The surface that the binder covers on the DUF2513 domain-containing protein from *Aliivibrio fischeri* is mixed: a strand and its neighboring loops offer nonpolar side chains, with acidic residues at one edge and aromatic rings from a helix at another. The binder is a nanobody. Structures and outcomes alike are computed here rather than measured, so real binding may differ and remains unknown.

The target sequence is: MKGVTVKREIELVRDILFSIEKTDDIKSINTYPLDIVNKHVDLLIEGGFVIKNNYGFDSVFLIDYRLTWNGHEFLDAIRQNEVWSTIKTEFKDASISTIFKVGKELVEGITKKKLEKYIGFES

The starting nanobody is: DVQLVESGGGLVQPGGSLRLSCAASGDISIFRVMGWYRQAPGKQRELVATILKSGNTGYADSVKGRFTISRDNAKNTVYLQMNSLRPEDTAVYYCNAIRVYYYRPDEDYWGQGTLVTVSS

This is the structural model for those sequences.
Amino acid sequence: MKGVTVKREIELVRDILFSIEKTDDIKSINTYPLDIVNKHVDLLIEGGFVIKNNYGFDSVFLIDYRLTWNGHEFLDAIRQNEVWSTIKTEFKDASISTIFKVGKELVEGITKKKLEKYIGFES
Amino acid sequence: DVQLVESGGGLVQPGGSLRLSCAASGDISIFRVMGWYRQAPGKQRELVATILKSGNTGYADSVKGRFTISRDNAKNTVYLQMNSLRPEDTAVYYCNAIRVYYYRPDEDYWGQGTLVTVSS
């Protein structure tokens, strides 16, 4: 069951990044227990991908989230179908930091291939 | 470069209602936090209501249940619906917006204010 649990957790990472990009919040994520979602958010904060902001005043509890620069780069990498497919199949057990590094490398590889096509090196 | 202009203030009887508008000269989706502050004579400026980019809202205890903040992104306008007004709500109301940057200090934007007077 470890592979299923890790696979599930990696999909949650992407769901969190998408939710924060779209809504500045995580409350739309209802497919996992809140404590599991919060643990993944904490890992993304520790990794430098997410910032949690507290706007509370008086008796108000008011929180939002935003992606850091690295958070946007991470999401941009994994929204590409080729990158996400590779990560899901070959790096499903890897740490969040490793998945980010791999995602960036895969994007760089795709970018180089695309540049070679535009400047006529494609065979 | 974005300017905020408040309108809708005026004289109203206790128990009455007013709707304040804060019109922005540009796209309000760039602001993570928008809100309304008020300053009564001889008092410090205080936060009244806030709305996040996410749509989440918060209200000062003194206005909770009476005031409603809302946002219309298509009109680049934020509203404060004020119901059941009391003499102690008399103040200059200011619109505020905060733009957050990754590698620069956040920027505060303020309107010039609109006066609300609640008196018989």

Residues are numbered sequentially along each chain. In the starting model, the target's acidic edge is D24, D25 and D64. Binder residue R32, in CDR1, forms salt bridges with D24 and D64 and hydrogen-bonds to the backbone of Y65, while N56, in CDR2, hydrogen-bonds to D25 and K27. The nonpolar center is built from target residues Y55, F57 and L62, met by the binder's V33, L47 and L52. Framework residues D61 and K64 reach target loop residues D58 and S59. From CDR3, V100 lies against R66, Y102 against T68 and H72, and Y103 against W69. This starting design is the first baseline.

The first round makes the mutation L52S. L52 sits in CDR2, where its side chain rests on target residues Y55, L62 and D64. What L52S does, basically, is reduce predicted binding by a large margin, so the baseline stays as it is. The model finds no reliable placement for the variant, and its contacts cannot be read. A likely reason is that serine is too small and polar to replace leucine's nonpolar contact with Y55 and L62.

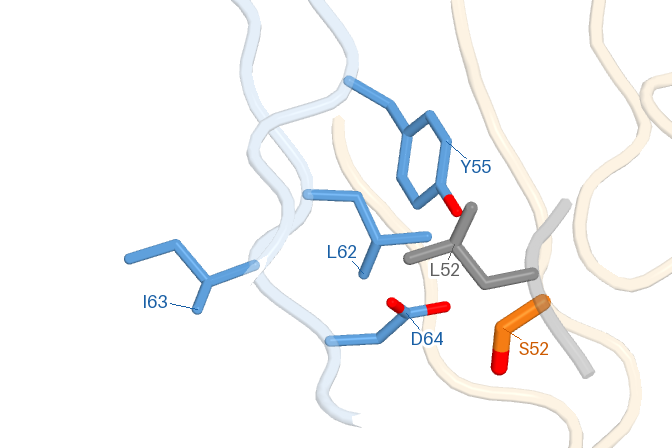
L52S in CDR2, with the old side chain in gray, the new one in orange and target residues Y55, L62, I63 and D64 in blue. These views use one predicted model apiece and draw its polar contacts as dashes; the text counts only contacts that most of the models share.

The second round joins two mutations, K53R/R104G. K53, in CDR2, only grazes target residue D24, and R104, in CDR3, has no lasting contact with the target. In the K53R/R104G variant, the predicted interaction with the target is strengthened, and this design becomes the baseline. R53 now forms a salt bridge with D24, while G104 still touches nothing steadily. The new charge pairing probably contributes, but with two mutations made together the gain cannot yet be assigned to either.

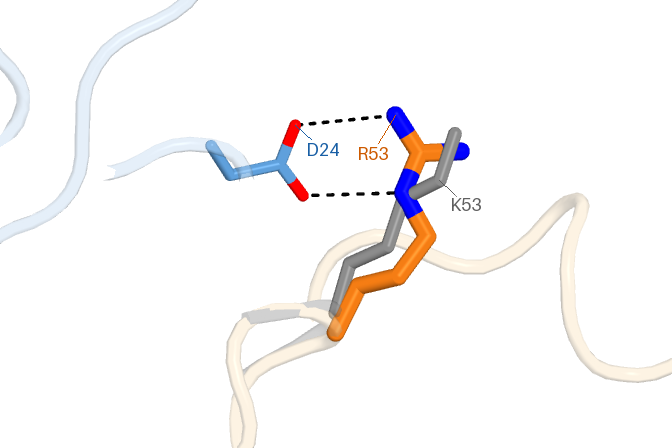
K53R in CDR2, shown with target residue D24.

The third round makes the mutation S54P. S54 is the CDR2 neighbor of R53 and lies lightly against target residues T23, D24 and D25. S54P, compared with the baseline, is predicted to reduce affinity for the target by a large margin, and the baseline is kept. No trustworthy pose emerges, so lost contacts cannot be listed. Proline's rigid ring restricts the backbone, which may disturb the loop that carries R53 and L52.

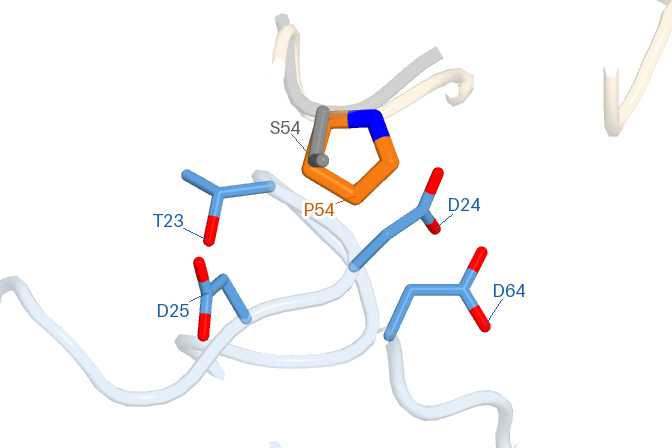
S54P laid onto the earlier design's pose, with target residues T23, D24, D25 and D64.

The fourth round makes the mutation Y103V, in CDR3. Y103 places its aromatic ring against target residue W69. What Y103V does, basically, is reduce predicted binding, and the baseline does not change. V103 has no steady contact with the target. Elsewhere, D61 loses both its backbone hydrogen bond to D58 and its packing there, and Y102 no longer rests on T68. Valine is smaller and lacks an aromatic ring, which plausibly explains the lost contact with W69; the contacts alone do not explain the changes around D61.

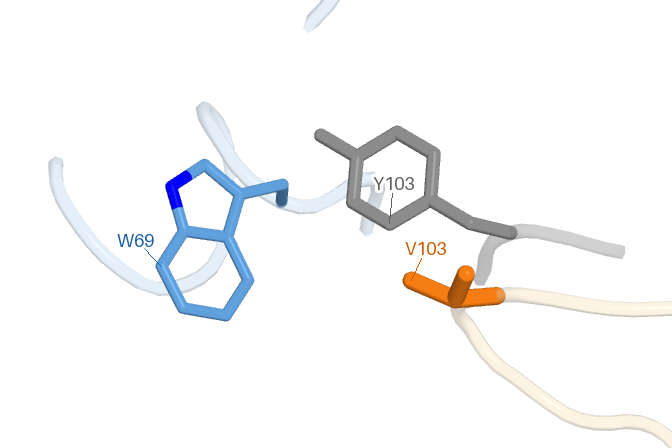
Y103V in CDR3, shown with target residue W69.

The fifth round makes the mutation R53K, returning lysine to this CDR2 position while G104 stays in place. R53 holds the salt bridge with target residue D24. In the R53K variant, the predicted interaction with the target is weakened, so R53 remains in the baseline. K53 merely grazes D24. Both side chains are positively charged, so charge alone is not enough; arginine's broader charged group may simply engage D24 more readily. This round also isolates position 53, and supports a contribution from K53R to the earlier gain.

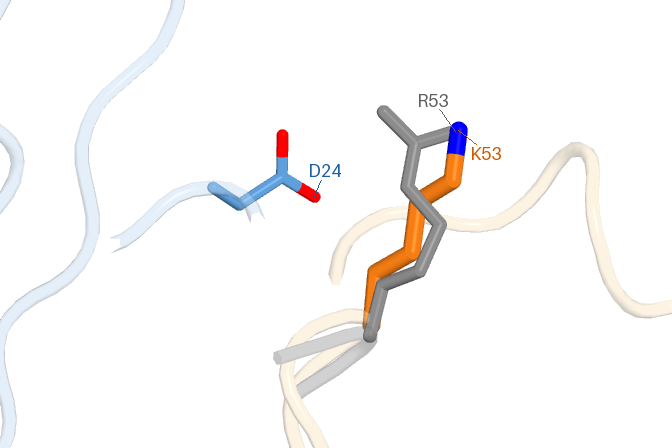
R53K in CDR2, shown with target residue D24.

The sixth round makes the mutation L52V. L52 still covers target residues Y55, L62 and D64 from CDR2. L52V, compared with the baseline, is predicted to reduce affinity for the target by a large margin, and L52 is retained. Again the model offers no dependable pose. Valine is nonpolar, so polarity cannot be the whole issue at this position; its shorter side chain probably fills the space less well.

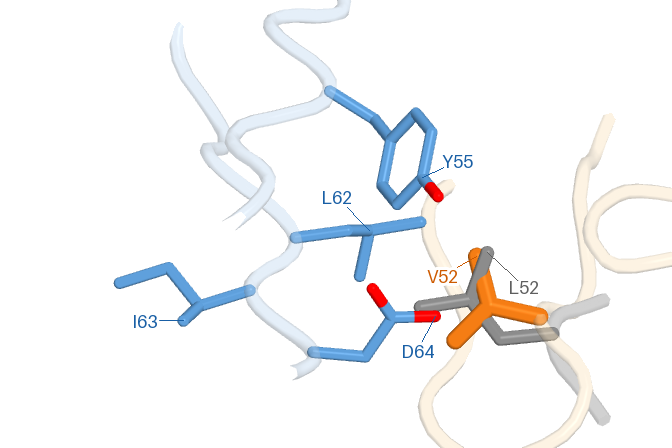
L52V in CDR2, shown with target residues Y55, L62, I63 and D64.

The seventh round makes the mutation Y101H, in CDR3. Y101 has only a glancing contact with target residue R66. What Y101H does, basically, is leave predicted binding about as it was, and the baseline keeps Y101. H101 has the same slight contact with R66. A side chain this loosely engaged probably has little to lose when one ring replaces another.

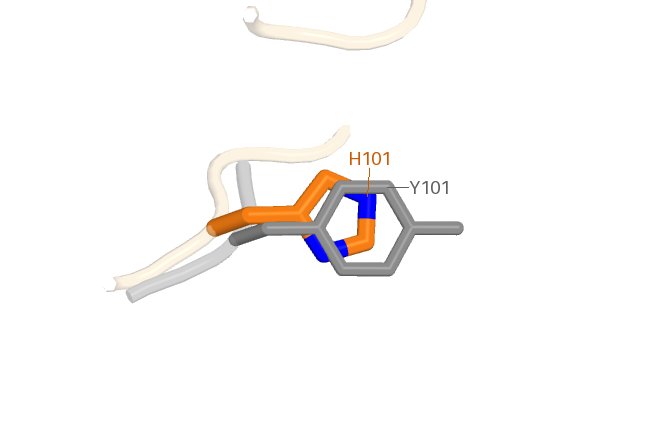
Y101H in CDR3, where no target residue is close enough to be drawn.

The eighth round makes the mutation S54N, at the CDR2 position beside R53. S54 has light contact with target residues T23, D24 and D25. In the S54N variant, the predicted interaction with the target is strengthened, and the design with N54 becomes the baseline. The N54 side chain hydrogen-bonds to the backbones of D24 and I63 and to D25, and it also packs on D24. Nearby, L52 gains contact with I63. Asparagine is longer than serine and carries a neutral amide able to both give and accept hydrogen bonds, which likely suits this polar edge.

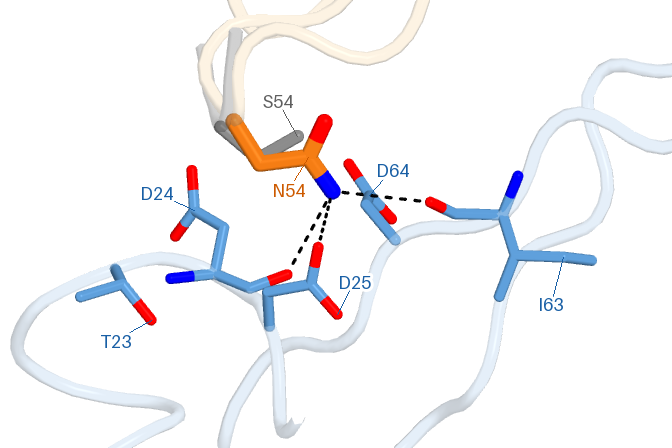
S54N in CDR2, shown with target residues T23, D24, D25, I63 and D64.

The ninth round makes the mutation D108Q. D108 lies in CDR3 and has no steady contact with the target. D108Q, compared with the baseline, is predicted to preserve affinity for the target, more or less, and D108 stays. Q108 does not touch the target steadily either. Other contacts shift: V33 reaches F57, L47 reaches V60 and N54 packs on D25, while N54 loses its hydrogen bond to the backbone of D24 and D61 loses its backbone hydrogen bond to D58. These gains and losses may roughly cancel, though the contacts do not show why a change at 108 would cause them.

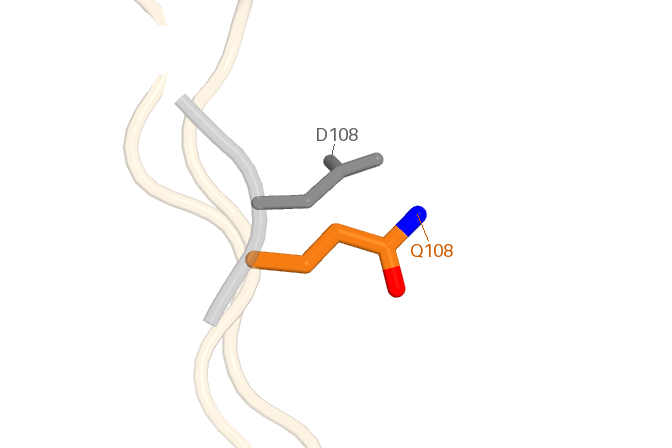
D108Q in CDR3, where no target residue is close enough to be drawn.

The tenth round makes the mutation Y102M, in CDR3. Y102 lies against target residues W69 and H72 and hydrogen-bonds to H72. What Y102M does, basically, is leave predicted binding about as it was, so Y102 stays in the baseline. M102 packs on T68 and W69 but gives up H72 altogether. Methionine is large and nonpolar, and its contact with W69 and T68 may make up for the missing hydrogen bond.

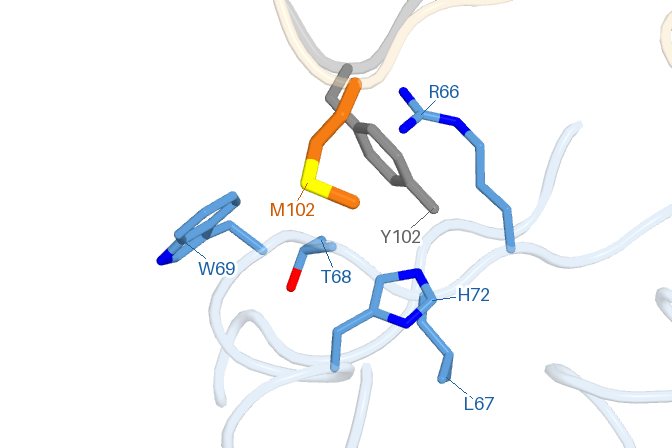
Y102M in CDR3, shown with target residues R66, L67, T68, W69 and H72.

The eleventh round joins R53N/Y101E. R53, in CDR2, makes the salt bridge with target residue D24, and Y101, in CDR3, lightly touches R66. In the R53N/Y101E variant, the predicted interaction with the target is weakened, and the baseline stands. N53 only grazes D24, and E101 has no steady contact. R32 also loses its salt bridge with D24 and its hydrogen bond to the backbone of Y65, and T50 leaves L62, though V33 gains F57 and L47 gains V60. Neutral asparagine cannot pair its charge with D24, a probable part of the loss; the share due to Y101E remains open.

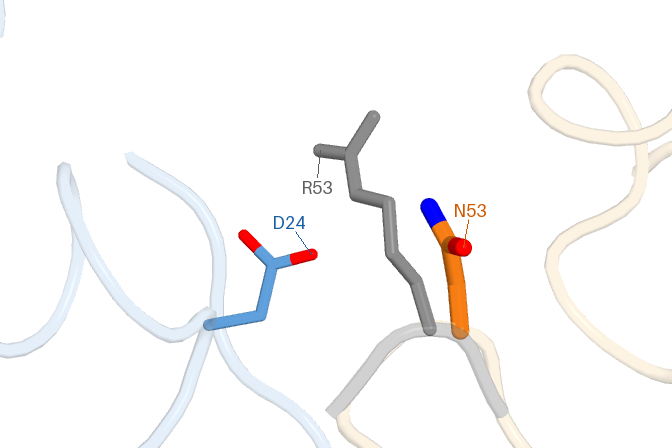
R53N in CDR2, shown with target residue D24.

The twelfth round makes the mutation L52I. In the current baseline, L52 packs on target residues Y55, L62, I63 and D64. L52I, compared with the baseline, is predicted to reduce affinity for the target by a large margin, and leucine is kept. I52 holds on to Y55, L62 and D64 but loses I63, and D61 loses its hydrogen bond to S59. Isoleucine matches leucine in size and polarity, so its different branching may fit poorly here, yet the few lost contacts do not fully explain so large a drop.

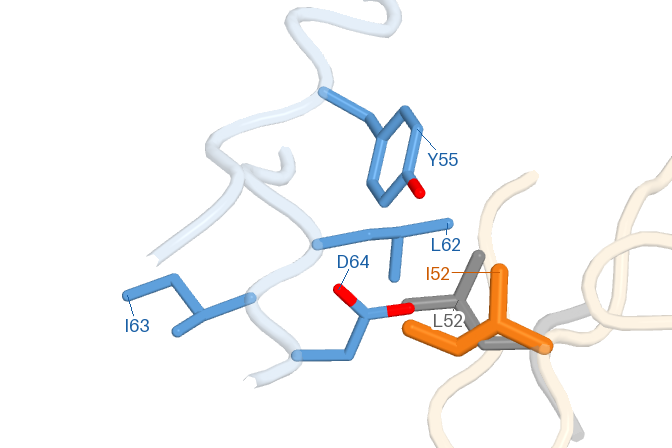
L52I in CDR2, shown with target residues Y55, L62, I63 and D64.

The thirteenth round makes the mutation R32I, in CDR1. R32 forms salt bridges with target residues D24 and D64, hydrogen-bonds to the backbone of Y65 and lies against R66. What R32I does, basically, is reduce predicted binding by a large margin, leaving the baseline in place. I32 packs on Y55 instead, and the whole pose shifts: V33 trades Y55 for F57, L47 picks up D58 and V60, T50 leaves L62 and L52 leaves D64. Isoleucine has no charge to offer two acidic residues, which probably accounts for much of the loss.

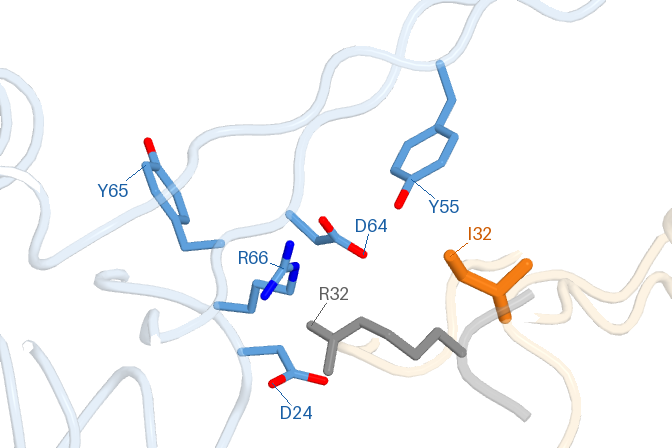
R32I in CDR1, shown with target residues D24, Y55, D64, Y65 and R66.

The fourteenth round joins N54D/Y103I. N54, in CDR2, hydrogen-bonds to D25 and to the backbones of D24 and I63, and Y103, in CDR3, lightly touches target residue W69. In the N54D/Y103I variant, the predicted interaction with the target is greatly weakened, and neither mutation is carried forward. The model gives no pose that can be relied on. Aspartate would put a negative charge beside D24 and D25, a plausible source of repulsion, but the two mutations cannot be separated.

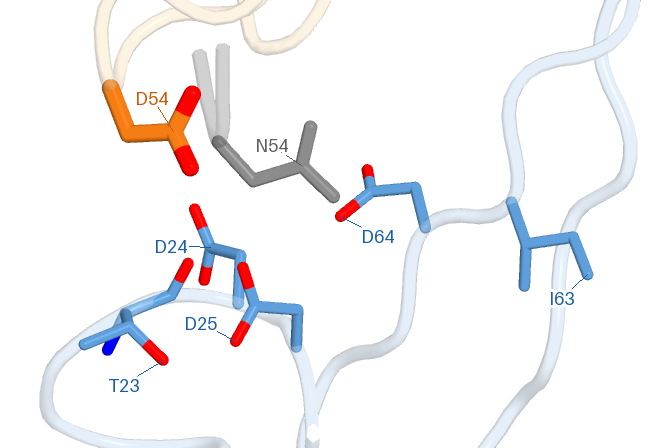
N54D in CDR2, shown with target residues T23, D24, D25, I63 and D64.

The fifteenth round makes the mutation T50R, at the start of CDR2. T50 packs on target residue L62. T50R, compared with the baseline, is predicted to enhance affinity for the target, and the design with R50 becomes the baseline. The R50 side chain hydrogen-bonds to the backbone of Y55 and packs on both F57 and L62, while N54 adds packing on D25. Arginine's length probably lets it cover more nonpolar surface while its charged end finds a polar partner.

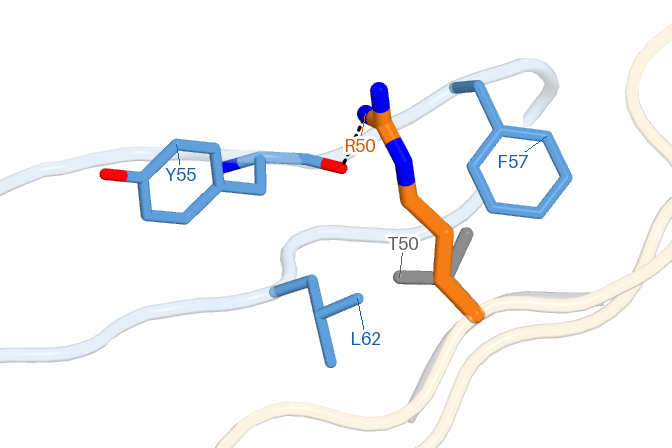
T50R in CDR2, shown with target residues Y55, F57 and L62.

The sixteenth round makes the mutation G58A, late in CDR2. G58 sits lightly against target residues F57, V60 and L62. What G58A does, basically, is leave predicted binding about as it was, and G58 stays in the baseline. A58 packs on F57 and L62, but D61 loses its packing on D58 and its hydrogen bond to S59. The added methyl group's nonpolar contact may be offset by those losses.

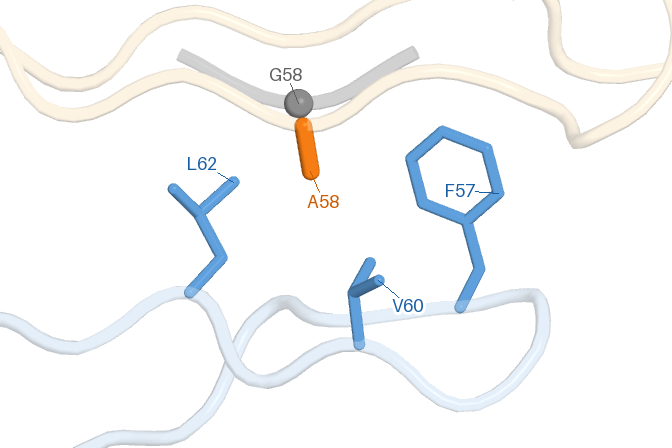
G58A in CDR2, shown with target residues F57, V60 and L62.

The seventeenth round joins R32Y/R53K. R32, in CDR1, bridges target residues D24 and D64 and packs on R66; R53, in CDR2, has its own salt bridge with D24. In the R32Y/R53K variant, the predicted interaction with the target is greatly weakened, and the baseline is unchanged. No reliable pose is found. Tyrosine is neutral and cannot replace R32's charge pairing, a likely factor, although R53K may add to the damage.

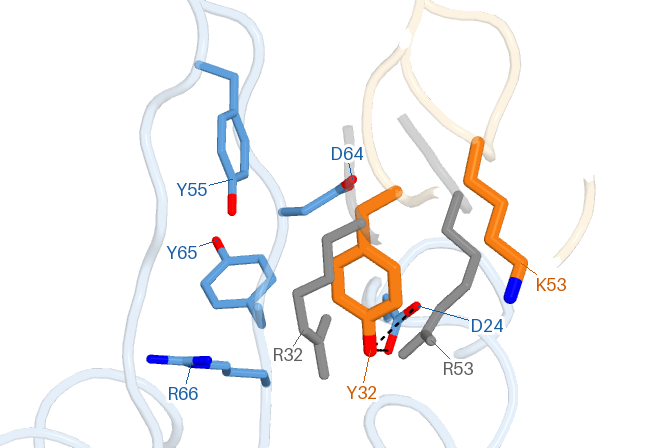
R32Y/R53K in CDR1 and CDR2, shown with target residues D24, Y55, D64, Y65 and R66.

The best design overall is therefore the one reached with T50R. It carries T50R, K53R, S54N and R104G relative to the start, and is predicted to bind far better than the starting design: DVQLVESGGGLVQPGGSLRLSCAASGDISIFRVMGWYRQAPGKQRELVARILRNGNTGYADSVKGRFTISRDNAKNTVYLQMNSLRPEDTAVYYCNAIRVYYYGPDEDYWGQGTLVTVSS

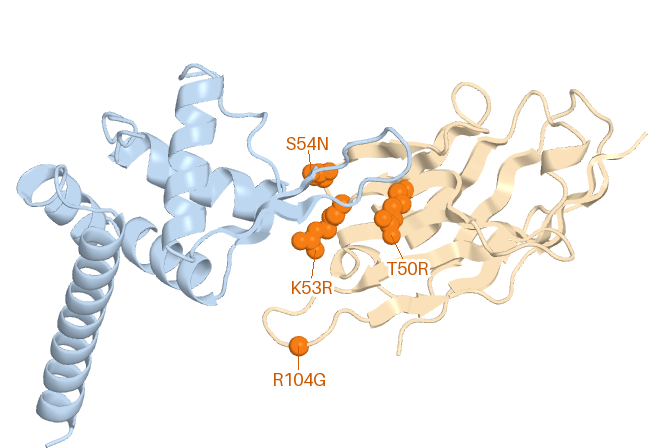
The whole final complex, with the target in pale blue, the binder in pale orange and the side chains that differ from the start as orange spheres.

What this target wants from a binder, as far as the predictions favor, is a CDR2 that combines a close nonpolar fit with well-placed polar groups. Position 52 carries the center and favors leucine: serine, valine and isoleucine all cost heavily, so being nonpolar is not sufficient. Position 50 favors a long side chain such as arginine, able to pack on F57 and L62 and hydrogen-bond to the backbone of Y55.

Against the acidic edge, position 53 favors arginine over lysine, and asparagine there fares worse in a joint change. Position 32 also favors arginine, facing D24 and D64; isoleucine costs heavily, as does tyrosine when combined with R53K. Position 54 favors asparagine, a neutral hydrogen-bonding side chain. Proline is best avoided there, and aspartate looks risky, though it was tried only alongside Y103I.

In CDR3, position 103 favors tyrosine over valine near W69, while position 102 accepts tyrosine or methionine. Positions 58, 101 and 108 tolerate the single changes tried, so they seem less decisive. The value of R104G on its own remains unknown. Overall, the predictions favor keeping positive charge opposite D24 and D64, keeping leucine at the nonpolar center, and avoiding changes that stiffen CDR2 or add negative charge to it near the acidic edge.